Redesigning a Minibinder for a Starvation-Inducible DNA-Binding Protein

The target is the starvation-inducible DNA-binding protein from unclassified Candidatus Dependentiae.

Target sequence: MDRHPYDIKIELNMNDKERSEVVLHLKKTLSDAYVLFTKLFKFHWNVEGPFFGPLHSLFQGLYEQNFKTVDLVAERIRALGHKAPGTLKEFLDMTRLEETPGVNPQDCYMLEEIFHDLQKIIMQLRDDEKKIEKLNDRVTSNMLLGIIEQHEKSAWMVRSHLEKNEDTKK

Starting binder: SEDELDEFHDYSYLHRLMRKGASLDEAYAALLRRDGDTPVTRRARRRQADFLEEYPDYFKRRR

Folding the sequences together gives this model.
């Protein structure tokens, strides 16, 4: 790609190949974050039953956190000199999550879906973080470690609703 | 109520085993081994069966 003489050059001590590879991983991360956000939003809207209050609040806290993650990742893509994807089609094409259109689960079924998605995202982020560290982008690696920590905390909070307490004298 | 919470945990357990590849019958057998045959475990099975009737393709290979 030829450059115009007056283009602003990105000087981050990374070559173009390294930056592009990091951005490829981040586009997938961004897409996963956006799809998870929409699932959480839908569950927040649609949850019913005797556990409505705690679940409604849990889903709200989770989608608010994930919405911030979307923006954080998109802006890192921009800082690396690439355009961030921003259409639903792009997100659906790049996400590693599955959607279930027309499926309207409740309570535990919502929690199981989110927990499965969180575990998938966590495993993928751990792999991506290792690759990005080897590309000498420790700033992006550090950002991903923060996102991983947040998702692991979220996964714990979700699965705690699904587990019976430690007392098994049933 | 405690029955509602137990039922919630019971059908979530069935669902989780089925995500891992168990049939409903296999998942229910595991639930009965854990908790016994009670009105709560029977309701949990019925709820999971109703879910599968409504969404028969839900557990077909998802990656």
């Amino acid at each position: 790609m030829d450059r115009h003489p007056y283009d602003i050059k990105i000087e981050l001590n990374m070559n173009d190949k390294e930056r592009s590879e990091v951005v490829l991983h981040l586009k997938k991360t961004l897409s996963d974050a956006y799809v998870l956000f929409t699932k959480l939003f839908k569950f927040h809207w649609n949850v019913e039953g005797p556990f409505f209050g705690p679940l409604h609040s849990l889903f709200q806290g989770l989608y608010e956190q994930n919405f911030k993650t979307v923006d954080l990742v998109a802006e890192r893509i921009r800082a690396l000199g690439h355009k961030a994807p921003g259409t639903l089609k792009e997100f659906l094409d790049m996400t590693r999550l599955e959607e279930t259109p027309g499926v309207n689960p409740q309570d535990c079924y919502m929690l199981e879906e989110i927990f499965h998605d969180l575990q998938k995202i966590i495993m993928q982020l751990r792999d991506d973080e290792k690759k990005i560290e080897k590309l000498n982008d420790r700033v992006t690696s550090n950002m991903l470690l923060g996102i991983i920590e947040q998702h692991e905390k979220s996964a714990w909070m979700v699965r705690s609703h699904l587990e019976k307490n430690e007392d098994t004298k049933k | 109520s405690e029955d509602e919470l137990d039922e919630f945990h019971d059908y979530s357990y069935l669902h989780r085993l089925m995500r891992k590849g168990a049939s409903l019958d296999e998942a229910y057998a595991a639930l009965l081994r854990r908790d016994g045959d009670t009105p709560v475990t029977r309701r949990a099975r019925r709820r999971q069966a109703d879910f599968l009737e409504e969404y028969p393709d839900y557990f077909k290979r998802r990656r």

All structures and binding outcomes here come from computed models of the complex, not from measurements.

Round 1. Weaker or stronger: the binder with L5M+F8M+R47D+Y55K? In the reference, initially the starting binder, Leu5 and Phe8 rest on the target's Phe51, and Phe8 also meets its Asp107, Cys108 and Leu111. Binder Arg47 pairs with target Asp107, and binder Tyr55 lies against target Val103 and Asn104. Prediction: Weaker. No reliable pose emerges. Losing aromatic rings and placing an acid near Asp107 could both hurt.

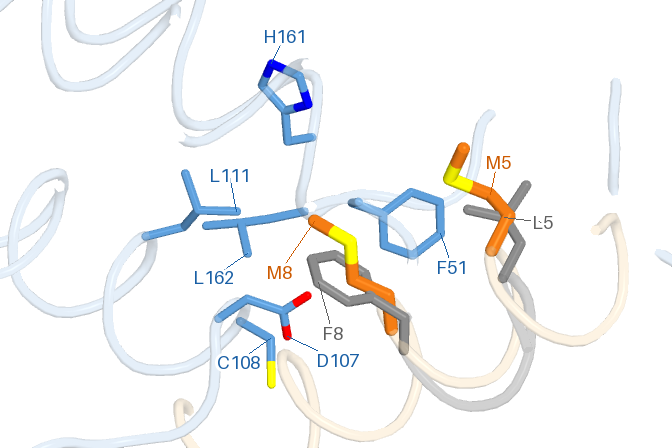
F8M and L5M near target Phe51, Cys108 and Leu111, with old side chains gray, new ones orange and target residues blue. Each close-up shows one of several predicted models, with close polar atoms joined by dashes; only those that persist from model to model count as bonds in the text.

Round 2. L5F+R19Q+F51S+R62L: keep or toss, binding-wise? The binder's Leu5, Arg19 and Phe51 touch the target's Phe51, His116 and Tyr109, respectively. Its Arg62 forms a salt bridge with target Glu113 but sits near the like-charged Lys39. Prediction: Toss; binding worsens. The new contacts are uncertain, but serine probably covers Tyr109 poorly, and leucine cannot form a salt bridge.

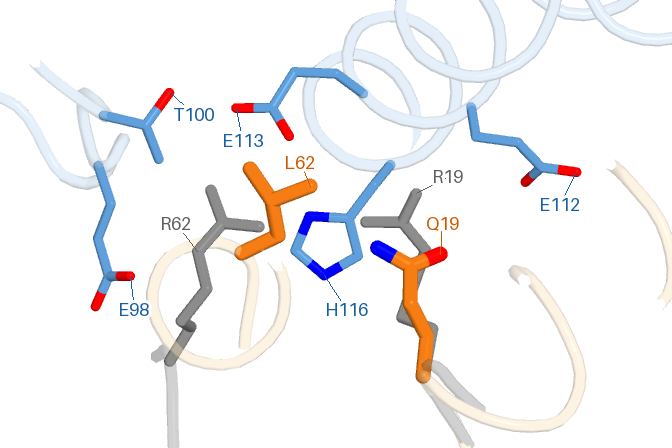
R62L and R19Q, laid onto the reference pose, near target Glu98, Glu113 and His116.

Round 3. What does S12L+D35Q+R47W+R63H do to predicted affinity? Binder Ser12 touches target Cys108, while Asp35 and Arg47 form salt bridges with the target's Lys164 and Asp107. The backbone of binder Arg63 hydrogen-bonds to target Glu98. Prediction: Lowers it. The model cannot place this variant with confidence. Lost charge pairs or crowding at position 12 may be responsible.

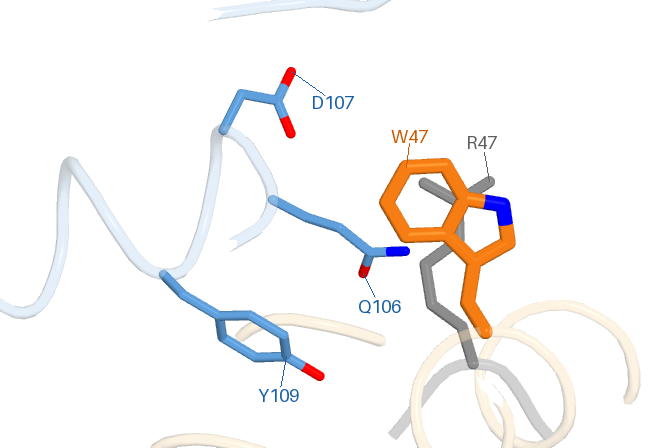
R47W beside target Gln106, Asp107 and Tyr109.

Round 4. Does Y55L confer improved recognition of the target? Binder Tyr55, in a loop, lies against the target's Val103 and Asn104 and hydrogen-bonds to the Asn104 backbone. Prediction: No, recognition worsens. Although the pose is unresolved, this lone replacement suggests that hydrophobicity is not enough here: leucine lacks both tyrosine's flat ring and its hydroxyl.

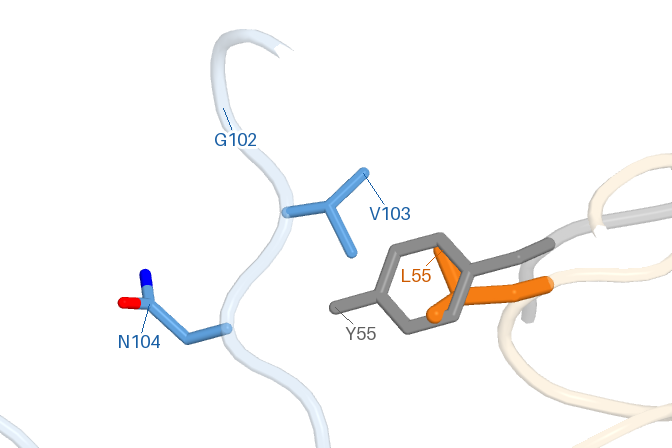
Y55L beside target Gly102, Val103 and Asn104.

Round 5. Which is predicted to bind more tightly, the S12D+R16K+Y55F+Y58F variant or the reference? Binder Ser12 touches target Cys108, and Arg16 engages the target's Glu112 and Leu162 backbone. The binder's Tyr55 and Tyr58 both meet target Val103 and hydrogen-bond to the Asn104 backbone and Glu113, respectively. Prediction: The reference. The variant's placement is unclear. Removing the tyrosine hydroxyls may cost those bonds, though the other replacements could matter as much.

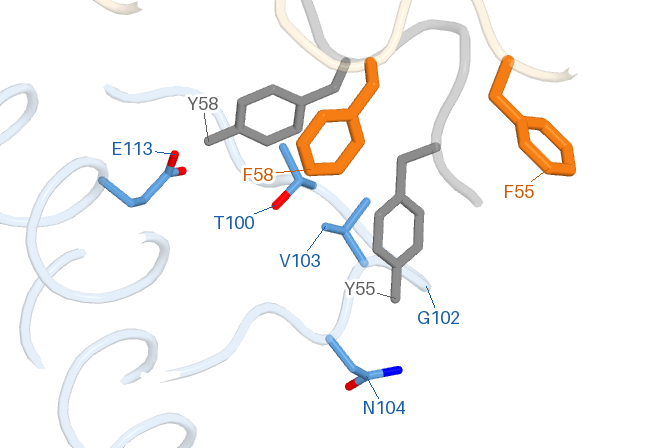
Y55F and Y58F, superimposed on the reference pose, near target Val103, Asn104 and Glu113.

Round 6. Weaker or stronger: the binder with L5A+S12E+R62Q+R63K? Binder Leu5 and Ser12 contact the target's Phe51 and Cys108. In the binder's tail, Arg62 pairs with target Glu113, and the Arg63 backbone bonds to target Glu98. Prediction: Weaker. No dependable arrangement is found. Plausibly, alanine is too short to reach Phe51, and the tail misses its positive charge at position 62.

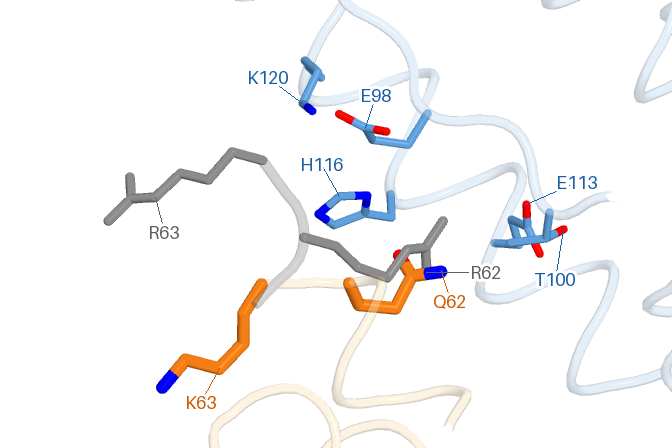
R62Q and R63K near target Glu98, Glu113 and Lys120.

Round 7. Q48R: keep or toss, binding-wise? Gln48, in the binder's third helix, hydrogen-bonds to the target's Tyr109. Prediction: Toss; binding worsens. Arginine's contacts cannot be read with confidence. It can donate hydrogen bonds too, so its length or its charge, next to the binder's own Arg47, may be the difficulty.

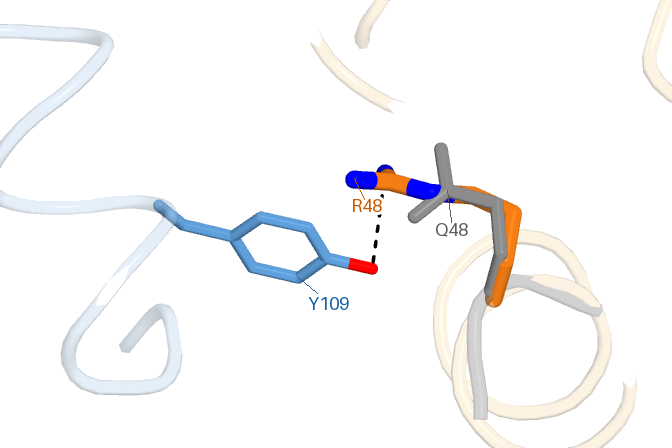
Q48R beside target Tyr109.

Round 8. What does H15F do to predicted affinity? His15, in the binder's first helix, sits against the target's Tyr109 and Glu112. Prediction: Nothing meaningful; affinity holds steady, and the reference stays. The pose is doubtful, but one ring may simply stand in for another.

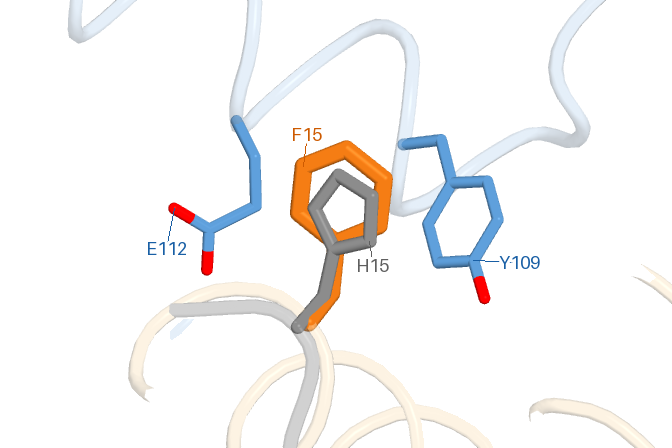
H15F beside target Tyr109 and Glu112.

Round 9. Does F8M+Y11H+D35N+R47N confer improved recognition? Binder Phe8 fills the patch around target Phe51 and Leu111. Binder Tyr11 spans the target's Asp107, Cys108 and Tyr109, hydrogen-bonding to Asp107, while Asp35 and Arg47 pair with target Lys164 and Asp107. Prediction: No, recognition worsens. Without a trustworthy pose, the cause is open, though neutral asparagines cannot preserve the salt bridges.

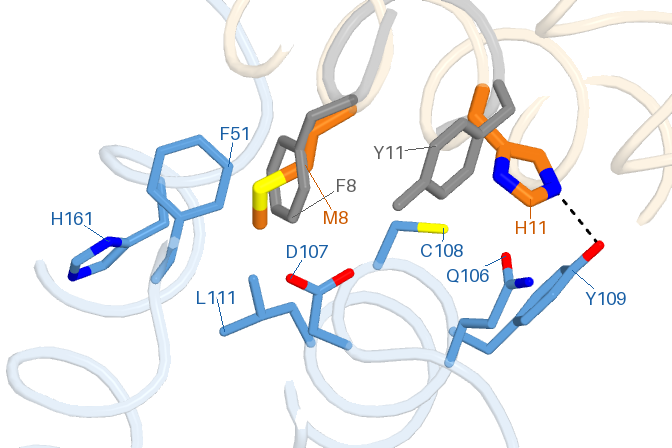
F8M and Y11H near target Phe51, Asp107, Cys108 and Tyr109.

Round 10. Which is expected to bind more tightly, the L5N+F8L+Q48A+Y55K variant or the reference? Binder Leu5 and Phe8 share the target's Phe51, while Gln48 and Tyr55 hydrogen-bond to its Tyr109 and Asn104 backbone. Prediction: The reference. The variant finds no convincing fit. A polar asparagine and a smaller leucine may cover the hydrophobic patch poorly, and Tyr55 is again absent.

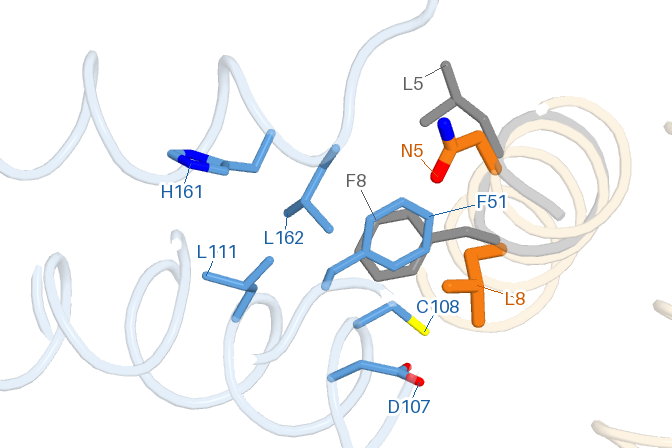
F8L and L5N, overlaid on the reference pose, near target Phe51, Cys108 and Leu111.

Round 11. Weaker or stronger: the binder with D10N+S12Q+F51L+R62K? Binder Asp10 and Arg62 form salt bridges with the target's Lys164 and Glu113. Binder Ser12 and Phe51 touch the target's Cys108 and Tyr109. Prediction: Weaker. The geometry is undetermined. Every variant that enlarges Ser12 has lost ground, which hints at limited room, although that change is never tested alone.

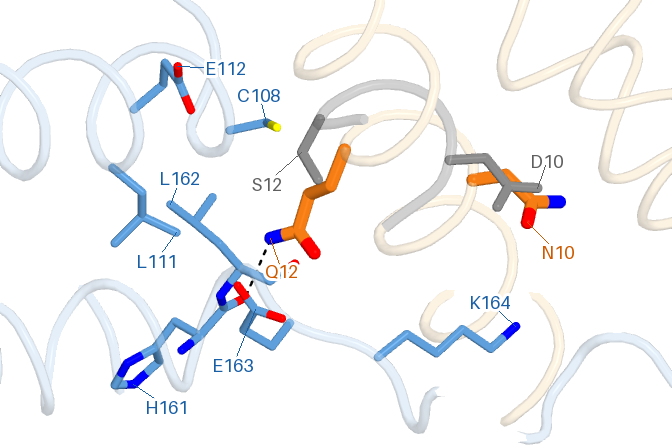
S12Q and D10N near target Cys108, Glu112 and Lys164.

Round 12. R19F: keep or toss, binding-wise? Binder Arg19 leans on the target's His116. Prediction: Either. Binding is essentially unaffected, so the reference stands. The ring's position is uncertain, but it may offer His116 a surface comparable to arginine's.

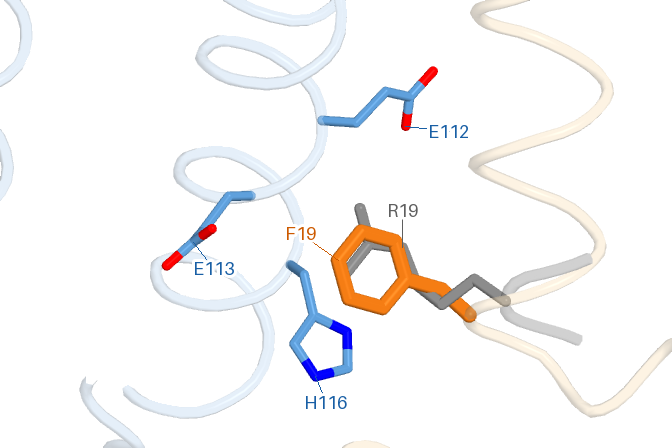
R19F near target Glu112, Glu113 and His116.

Round 13. What does R16H+R19N+D35Y+Y55Q do to predicted affinity? Binder Arg16 pairs with target Glu112 and bonds to the Leu162 backbone. The binder's Arg19, Asp35 and Tyr55 engage the target's His116, Lys164 and Val103–Asn104 loop, respectively. Prediction: Lowers it. No well-defined complex results. The likely costs include lost salt bridges at positions 16 and 35 and the missing ring at 55.

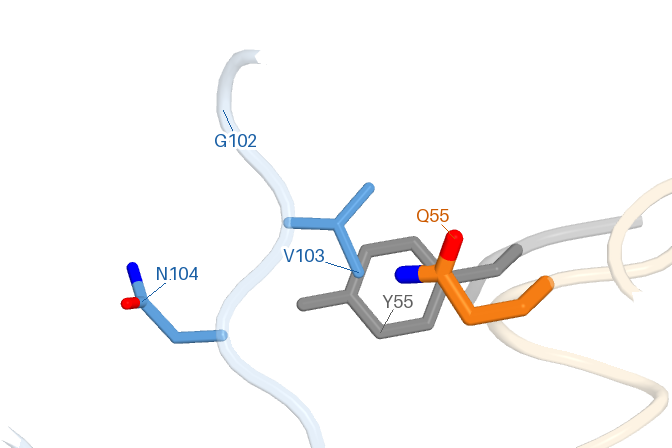
Y55Q beside target Gly102, Val103 and Asn104.

Round 14. Does H15Y confer improved recognition? Binder His15 contacts the target's Tyr109 and Glu112. Prediction: No; recognition is about the same, and the reference is retained. Tyrosine keeps both partners, and binder Ser12 gains a hydrogen bond to Glu112. However, binder Tyr11 stops resting on target Asp107, and Arg16 loses its bond to the target's Leu162 backbone. These shifts may cancel out.

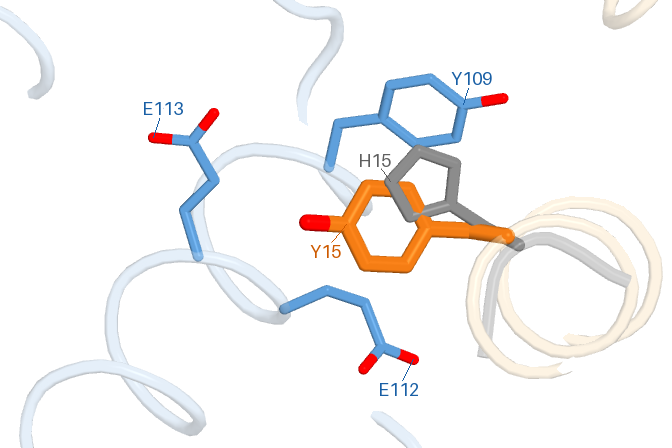
H15Y near target Tyr109, Glu112 and Glu113.

Round 15. Which is predicted to bind more tightly, the Y11S variant or the reference? Binder Tyr11 lies across the target's Asp107, Cys108 and Tyr109 and hydrogen-bonds to Asp107. Prediction: The Y11S variant, by a wide margin; it becomes the reference. Ser11 touches only Tyr109, but binder Ser12 now reaches target Glu112, and Arg47 rests on and hydrogen-bonds to target Gln106. The bulky tyrosine may have kept its neighbors from settling against the target. A well-connected residue is not necessarily a helpful one.

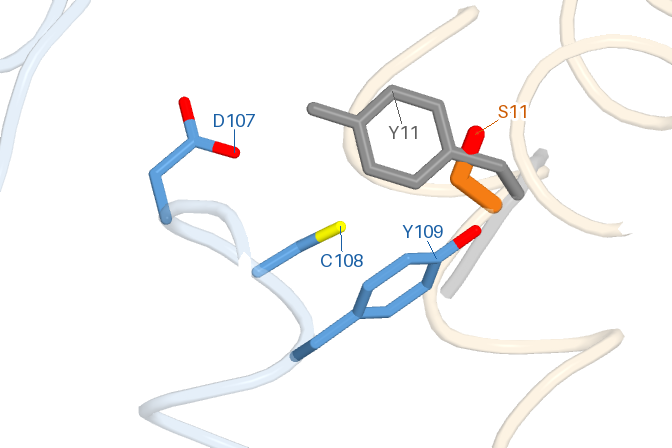
Y11S beside target Asp107, Cys108 and Tyr109.

Round 16. Weaker or stronger: the Ser11 binder with D6N+H15M+R19Y+R34E? Binder Asp6 grazes target Lys164, and Arg34 sits near that same positive charge. Binder His15 meets the target's Tyr109 and Glu112, and Arg19 meets its His116. Prediction: Neither, so the reference stays. Met15 keeps the same partners, Tyr19 adds target Glu112 and Glu113, and Asn6 and Glu34 make no lasting contact. Binder Gln48 gains packing on Tyr109, but His9 loses its bond to the target's His161 backbone and Arg62 nears target Lys39. Gains and losses appear to balance.

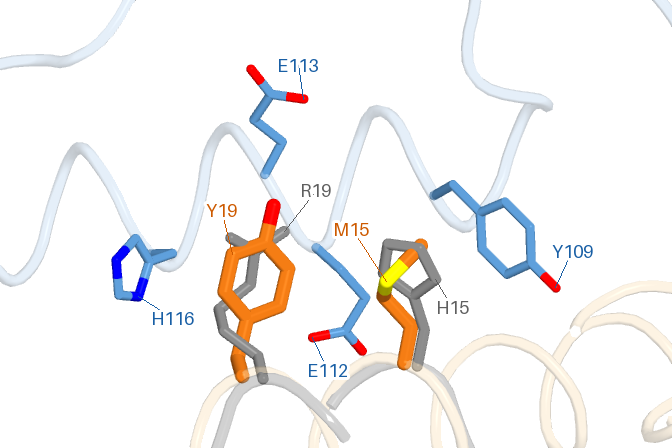
R19Y and H15M near target Tyr109, Glu112, Glu113 and His116.

Round 17. H9R+H15F+Q48I+R61N: keep or toss, binding-wise? Binder His9 bonds to the target's His161 backbone and lies along Leu162, Glu163 and Lys164. Binder His15 touches target Tyr109 and Glu112, Gln48 hydrogen-bonds to Tyr109, and Arg61 rests on target Glu98 and Thr100. Prediction: Keep; binding improves, and this becomes the reference.

Arg9 adds a bond to the target's Glu163 backbone, and Phe15 extends to its Glu113. Ile48 trades a side-chain hydrogen bond for packing on Tyr109 while keeping its backbone bond, and Asn61 only brushes Glu98. Elsewhere in the binder, Ser11 and Ser12 gain hydrogen bonds to Tyr109 and Glu112, Arg19 pairs with Glu113, and Arg47 slips off Tyr109. Arginine's reach and the hydrophobic cover on Tyr109 may both help, but no single replacement can be credited; H15F alone was neutral in the starting binder.

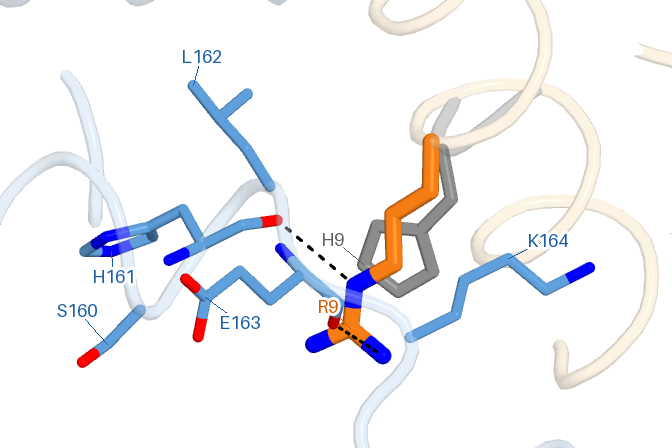
H9R beside the target stretch from Ser160 to Lys164.

The best design carries H9R+Y11S+H15F+Q48I+R61N. It is predicted to bind far better than the starting binder, with a confidently modelled interface.

Final binder: SEDELDEFRDSSYLFRLMRKGASLDEAYAALLRRDGDTPVTRRARRRIADFLEEYPDYFKNRR

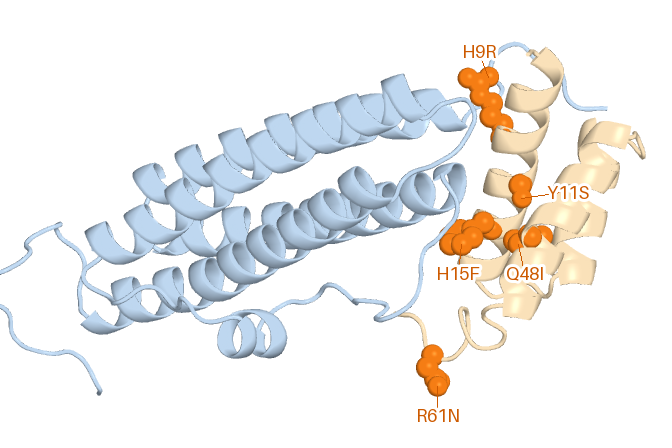
The final complex, with the target pale blue, the binder pale orange and side chains that differ from the start as orange spheres.

The predictions favor a small side chain at binder position 11, where serine gives the only large gain from a single replacement. Around it, they favor hydrophobic cover: Leu5 and Phe8 on the target's Phe51 patch, and binder Phe15, Ile48 and Phe51 on the target's Tyr109. Binder Tyr55 and Tyr58 supply rings for target Val103 along with hydrogen bonds, and Arg9 reaches the target's backbone at His161 and Glu163.

The favored design also matches charges. Binder Arg16, Arg19, Arg47 and Arg62 face the target's acidic Glu112, Glu113, Asp107 and Glu98, while Asp10 and Asp35 meet its Lys164. Positions 15 and 19 appear tolerant, each accepting an aromatic replacement with little predicted change.

The clearest things to avoid are tyrosine at 11, arginine at 48 and leucine at 55. The predictions also lean against enlarging Ser12, replacing Phe8 or removing the original salt bridges, though that evidence comes only from combined replacements with uncertain poses.